# An antibody Fv against a DprA winged helix domain

A phenylalanine marks this site, standing on a helix with an aspartate beside it and a hydrophobic patch nearby. The target is a DprA winged helix domain-containing protein from Neorhizobium sp. S3-V5DH, and the sequence may be just one domain of it. Every structure and outcome here comes from prediction, not experiment.

Target: MVWTMDRHEDTMTALVNLLRELGTETIDMFDIGVPLVDRGFTQNEIVDAIMMLEHRRFVELIPGNRLRVLKLL

Starting design: VH: QVQLVQSGAEVKKPGASVKVSCKASGYTYIRYSINWVRQAPGQGLEWMGWIILHSGTTNYAQKVQGRVTMTADTSTSTAYMDLRSLRSDDTAVYYCAREPLLRLFLFHGANDVWGQGTTVTVSS VL: DIVMTQTPLSLSVTPGQPASISCKSSQSLRRKSGRNRLYWYLQKPGQPPQLLIYEASKRASGVPDRFSGSGSGTDFTLKISRVEAEDVGIYYCMQDMDEPTTFGQGTKVEIK

Binder residues carry H: for the heavy chain or L: for the light, numbered sequentially along each chain. Target residues have no prefix.

Initially, CDR-H3 lays H:Leu102 and H:Leu104 against the target's helices and H:Phe107 against that phenylalanine, Phe30. Arginines of CDR-L1 pair with Asp28 and Asp31, while CDR-H2 meets Pro63. Each step applies one or more swaps to the working design, the best so far, and is judged against it.

## Around the Pro63 loop

Q: If H:P100N is the only difference from the starting design, does predicted binding stay the same?

A: Yes, roughly. The CDR-H3 proline only grazes Asn65, and asparagine finds no lasting partner. New CDR-H2 contacts with Glu60 may offset those lost elsewhere in CDR-H3. The working design stays.

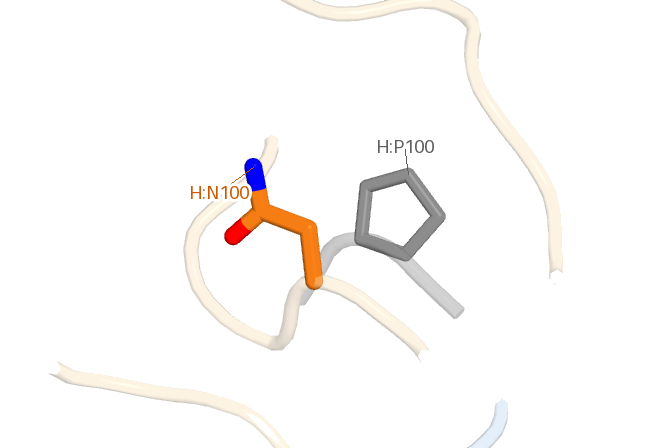
H:P100N, with no target residue near enough to draw; close-ups show old side chains gray, new ones orange and target residues blue. These views use one predicted model apiece and draw its polar contacts as dashes; the discussion ignores those that don't recur across predictions.

Q: Should we worry about what H:S33Q + H:F107V does to binding?

A: Yes, it is predicted to be far worse. H:Ser33 in CDR-H1 brushes Pro63, and H:Phe107 rests against Phe30 and Asn65. The variant cannot be placed reliably, so its contacts are unknown and neither swap can be singled out.

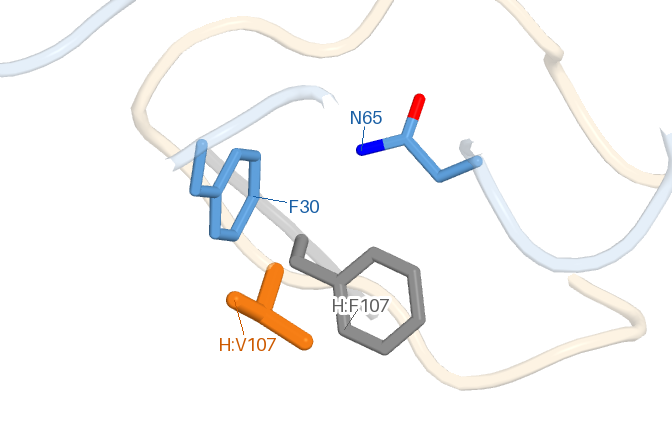
H:F107V beside Phe30 and Asn65.

Q: Is H:W50Y + H:E99F + L:D98E expected to be affinity-enhancing, affinity-reducing or neutral?

A: Strongly affinity-reducing, by prediction. H:Trp50 and H:Glu99 both touch Pro63, the glutamate also hydrogen-bonds to the backbone of Gly64 and Asn65, and L:Asp98 skims Arg66. A rigid phenyl ring might fit this loop poorly, but no trustworthy complex emerges to tell us.

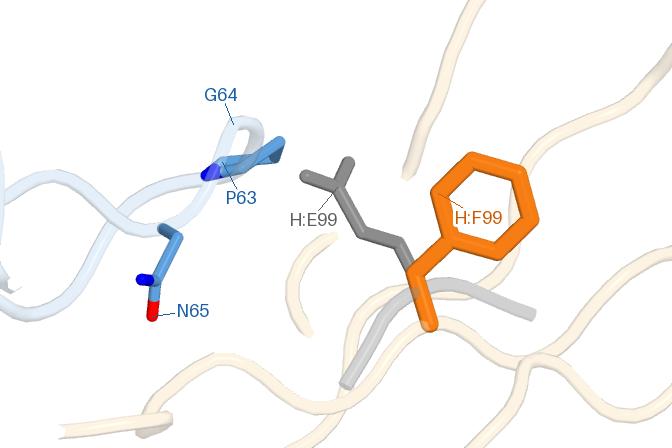
H:E99F beside Pro63, Gly64 and Asn65.

Q: Would H:S33R + H:L104F + L:R37M tighten or loosen the modelled grip?

A: Loosen it greatly in the model, leaving no dependable pose. The swaps enlarge the serine beside Pro63, put a ring where H:Leu104 fits among Met29, Gly33, Gln43 and Ile46, and remove the charge that pairs L:Arg37 with Asp28. Any of these could be responsible.

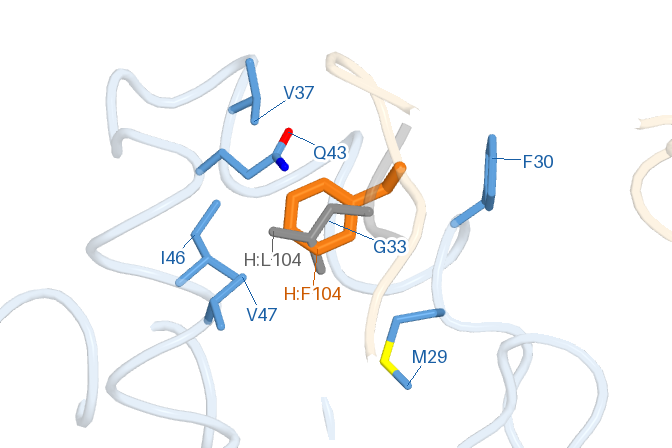
H:L104F among Met29, Gly33, Gln43 and Ile46.

Q: Is the H:R31K + H:L101H variant predicted to hold on more tightly?

A: Seemingly not; its computed grip is far weaker. H:Arg31 forms a salt bridge with Glu54, and H:Leu101 lies against Leu61. Lysine keeps the charge, while histidine brings polarity to a greasy contact, but the placement is too uncertain to assign blame.

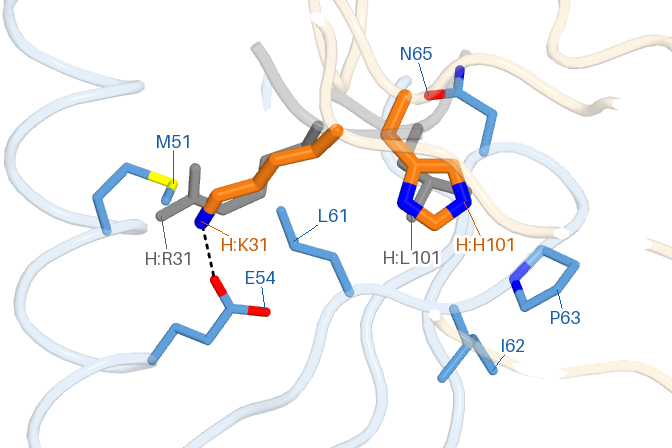
H:L101H + H:R31K near Met51, Glu54, Leu61 and Pro63.

## The hydrophobic patch and its rim

Q: Does H:L102I + L:R31Y + L:M97I favour or disfavour the modelled complex?

A: The prediction disfavours it. Isoleucine at H:102 keeps Met29, Val47 and Leu61 but loses Ile50 and Met51. L:Tyr31 touches Asp28 and hydrogen-bonds to the Thr26 backbone, giving up the arginine's salt bridges to Asp28 and Asp31. L:Ile97 preserves a backbone bond to Arg66. Thinner packing and lost charge pairing are both plausible costs.

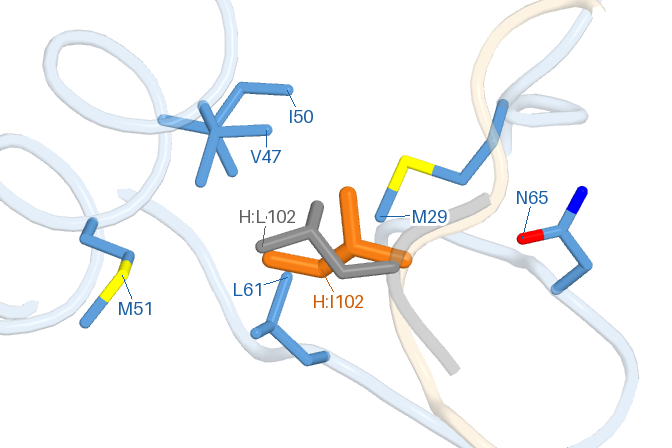
H:L102I among Met29, Val47, Ile50, Met51 and Leu61.

Q: With H:I52Y as the only change, does predicted binding stay the same?

A: No, it is expected to decrease. H:Ile52 in CDR-H2 nestles against Ile62 and Pro63. Tyrosine instead reaches Leu61 and hydrogen-bonds to Glu54, which apparently does not repay the lost nonpolar fit.

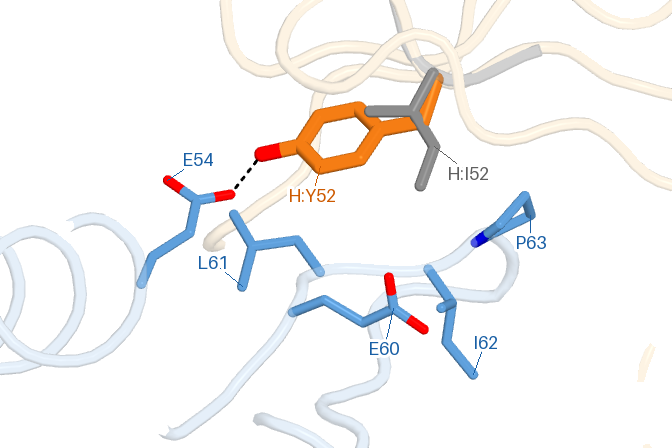
H:I52Y near Glu54, Leu61, Ile62 and Pro63.

Q: Is H:W50I + H:I52L + L:R37E any cause for concern?

A: Yes, binding is predicted to worsen. Both new heavy-chain residues still reach Pro63, but the binder shifts. L:Glu37 touches Phe30, without the arginine's salt bridge to Asp28 or hydrogen bond to Gly64. Reversing a charge beside an aspartate is a likely cost, though it is not tested alone.

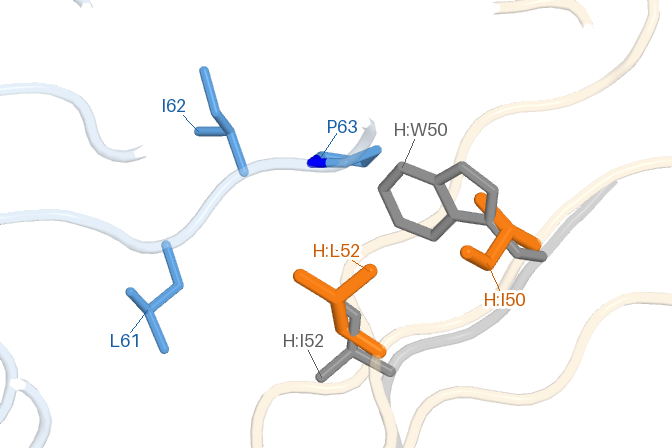
H:I52L + H:W50I by Leu61, Ile62 and Pro63, with the old binder laid onto the new pose.

Q: How would you classify the predicted effect of L:E99L on affinity?

A: About neutral in the model. Neither side chain at this CDR-L3 position keeps steady contact with the target, which may explain the indifference, although H:Phe107 slips off Phe30. The swap is not kept.

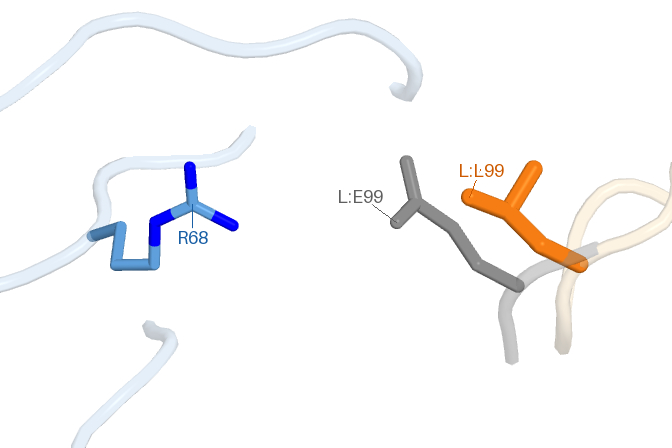
L:E99L near Arg68.

Q: Should we expect a tighter or looser grip from H:S33R + H:L106I?

A: Much looser, the prediction says, with no credible placement. The original residues only brush Pro63 and Phe30, respectively. Every variant that enlarges H:Ser33 has now fared badly, suggesting limited room, but each carries other swaps too.

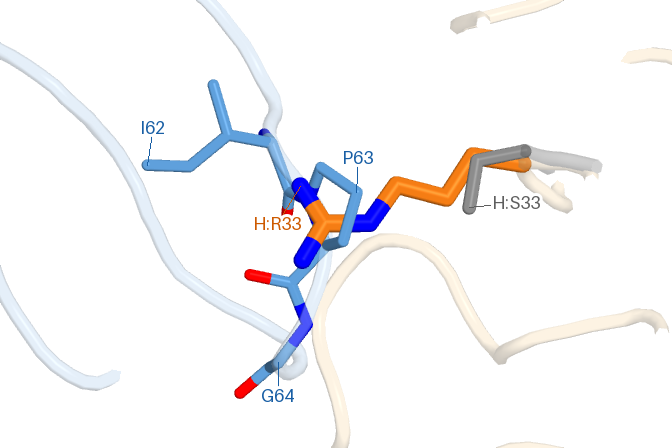
H:S33R near Ile62, Pro63 and Gly64, with the variant laid onto the earlier design's pose.

## The tip of CDR-H3

Q: Does H:T57G + H:F105L hold the target more tightly in the model?

A: Seemingly yes, and by a large predicted margin. H:Leu105 keeps the phenylalanine's contacts with Val37 and Gln43 and adds Val34, perhaps because leucine settles better against the helix. H:Gly57 in CDR-H2 gives up only a glancing touch on Glu60. The swaps share the credit, and both enter the working design.

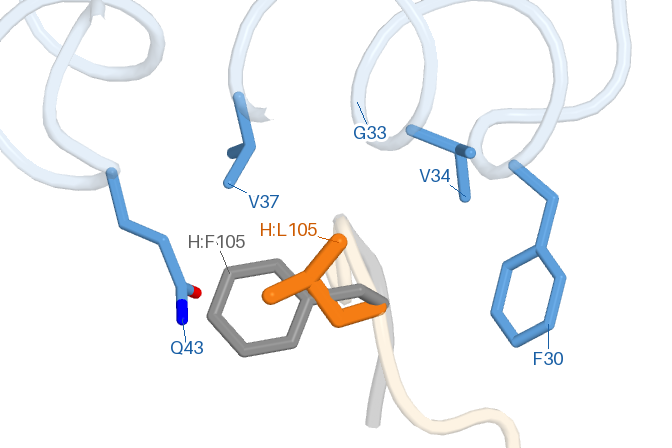
H:F105L beside Val34, Val37 and Gln43.

Q: Is predicted complex formation favoured or disfavoured by H:L102F + H:R103E + H:L104I?

A: Heavily disfavoured, as computed. H:Phe102 loses Met29 and a backbone bond to Asn65, while H:Glu103 keeps its own backbone bond to that residue. H:Ile104 retains only Met29, letting go of Gly33, Gln43, Ile46 and Val47. The loop tip seems to sit less snugly.

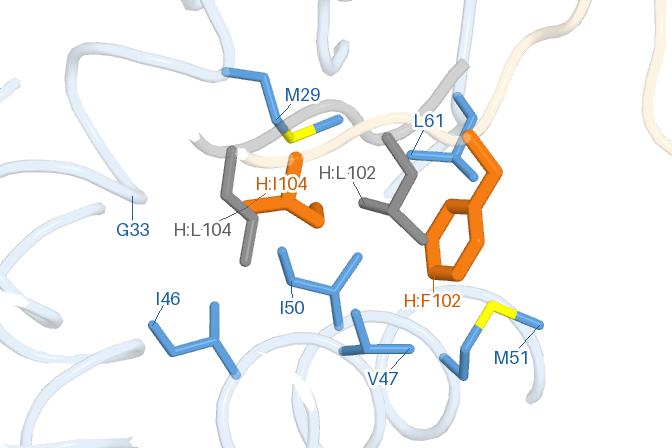
H:L102F + H:L104I among Met29, Ile46, Val47, Ile50 and Leu61.

Q: If H:L104I is the only difference, does modelled binding remain the same?

A: No, it is predicted to fall sharply. Isoleucine touches the same residues as leucine, so the local contacts do not explain the drop. Branching nearer the backbone may strain the loop; farther off, L:Arg35 loses its salt bridge to Asp31. This swap alone could account for the previous result.

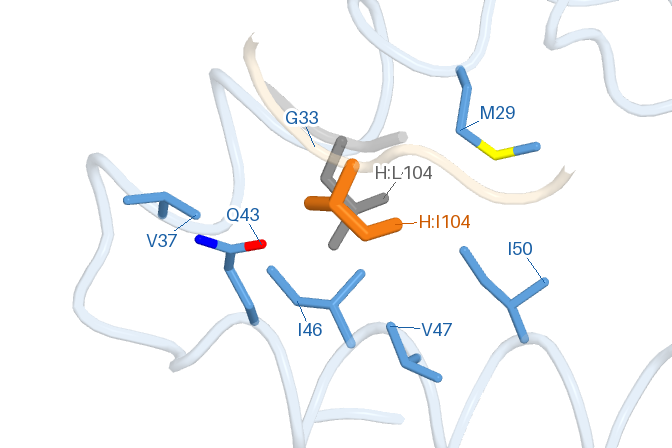
H:L104I among Met29, Gly33, Gln43, Ile46 and Val47.

## The flanks of CDR-H3

Q: Need we worry about H:R31F + H:E99M + H:R103D?

A: No, it is predicted to enhance binding. In the working design, H:Arg31 leans on Met51 rather than pairing with Glu54, and phenylalanine extends that contact to Val47. H:Met99 trades a hydrogen bond to Gly64 for packing against Pro63 and Gly64. H:Asp103 keeps the backbone bond to Asn65, and H:Pro100 gains backbone bonds to Gly64 and Asn65. Nonpolar side chains plausibly suit these surfaces, though no swap is isolated. All three are carried forward.

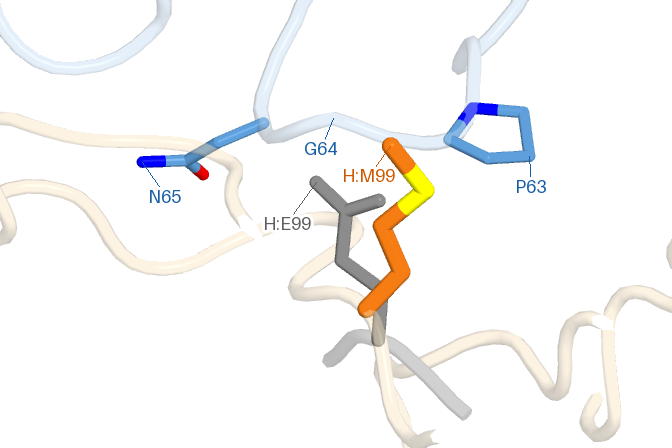
H:E99M beside Pro63, Gly64 and Asn65.

Q: Where does H:F31M + H:F107W + L:R37M fall in predicted affinity: enhancing, reducing or neutral?

A: Reducing, and severely so in the model. The swaps remove the ring on Val47 and Met51, enlarge the ring on Phe30 and Val34, and take away the L:Arg37 charge beside Asp28. With no reliable complex to inspect, the cause stays open.

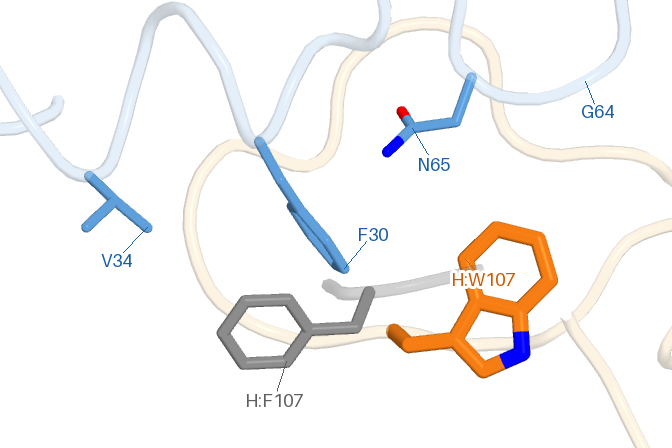
H:F107W near Phe30, Val34, Gly64 and Asn65.

Q: Would H:F107P tighten or loosen the computed grip?

A: Tighten it, by prediction. Proline keeps Phe30 and gives up Val34, while L:Arg31 and L:Arg37 settle against Asp28. Some packing by H:Leu102 and H:Leu104 is also lost, so contacts alone do not explain the gain. Proline may steady the loop in a suitable shape. It joins the working design.

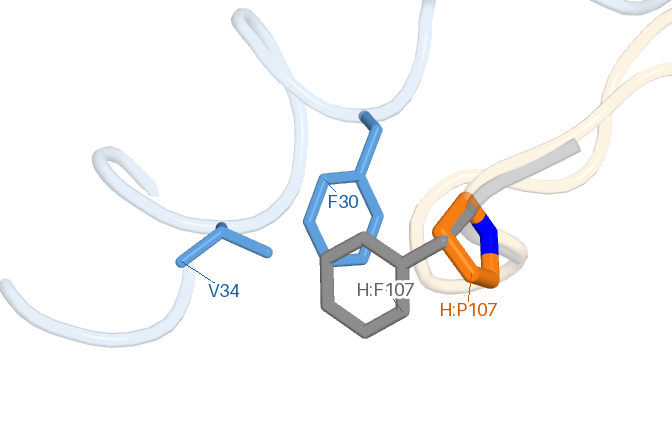
H:F107P beside Phe30 and Val34.

Q: Is the H:L106F + H:G109F variant expected to hold on more tightly?

A: Seemingly not; its predicted grip loosens greatly. H:Phe106 merely grazes Phe30 and lacks the leucine's backbone bond to Asn65, a bond H:His108 also loses. H:Gly109 lies close by Gly64 and Asn65, but its replacement finds no steady partner. The added bulk may distort the loop.

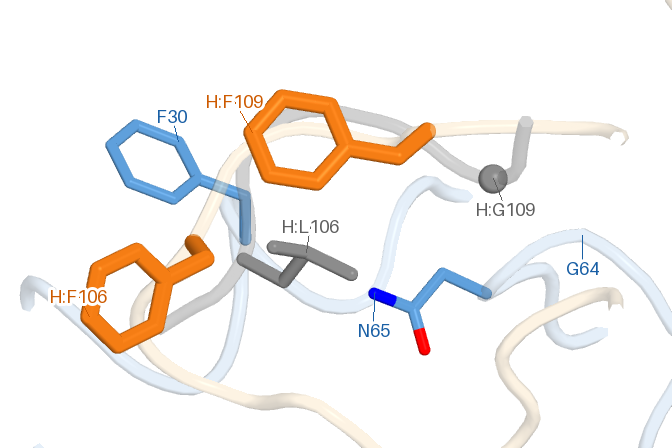
H:L106F + H:G109F near Phe30, Gly64 and Asn65.

Q: Does the model favour or disfavour complex formation with H:G109S?

A: It strongly disfavours it. Serine makes no lasting contact, H:His108 again loses its bond to Asn65, and a salt bridge between L:Glu99 and Arg66 disappears. Since even a small side chain is costly, the loop probably needs glycine's compactness or backbone freedom.

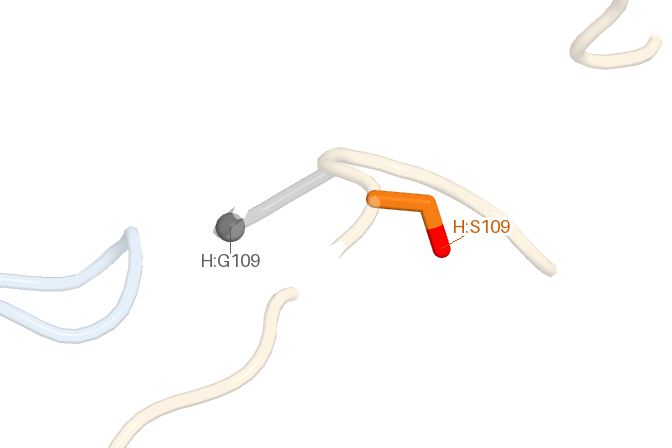
H:G109S, with the old binder laid onto the new pose and no target residue near enough to draw.

## The whole interface

The best design carries H:R31F + H:T57G + H:E99M + H:R103D + H:F105L + H:F107P. It is predicted to bind far better than the start, with a confidently modelled interface.

Final design: VH: QVQLVQSGAEVKKPGASVKVSCKASGYTYIFYSINWVRQAPGQGLEWMGWIILHSGGTNYAQKVQGRVTMTADTSTSTAYMDLRSLRSDDTAVYYCARMPLLDLLLPHGANDVWGQGTTVTVSS VL: DIVMTQTPLSLSVTPGQPASISCKSSQSLRRKSGRNRLYWYLQKPGQPPQLLIYEASKRASGVPDRFSGSGSGTDFTLKISRVEAEDVGIYYCMQDMDEPTTFGQGTKVEIK

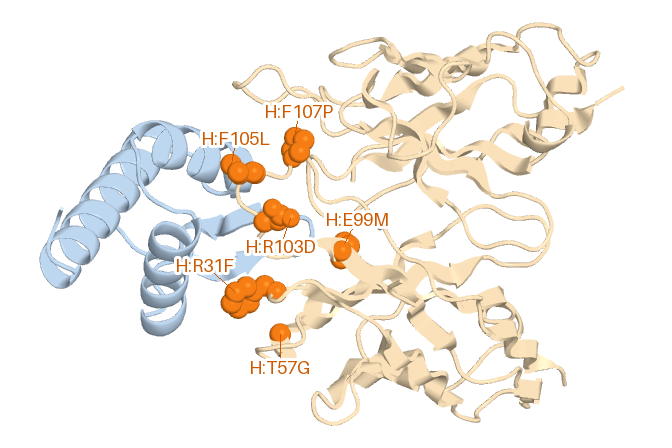
The final complex, with the target pale blue, the binder pale orange and side chains that differ from the start as orange spheres.

The predictions favour nonpolar cover over the target's helices: leucines at H:102 for Met29, Val47 and Leu61, at H:104 for Gly33, Gln43, Ile46 and Val47, and at H:105 for Val34 and Gln43. H:Phe31 covers Val47 and Met51, and H:Pro107 meets Phe30. Around Pro63, they favour H:Trp50, H:Ile52, H:Met99 and H:Leu101, with small H:Ser33 alongside.

The polar partners matter too. Gly64 and Asn65 take hydrogen bonds from the CDR-H3 backbone, which appears to depend on glycine at H:109. Asp28 and Asp31 suit the CDR-L1 arginines at L:31, L:35 and L:37, while Arg66 meets CDR-L3 and Glu54 bonds with H:His54.

The clearest predicted things to avoid are isoleucine at H:104, tyrosine at H:52 and a side chain at H:109. Enlarging H:Ser33 or replacing L:Arg31 or L:Arg37 also looks unfavourable, though that evidence comes only from combined swaps.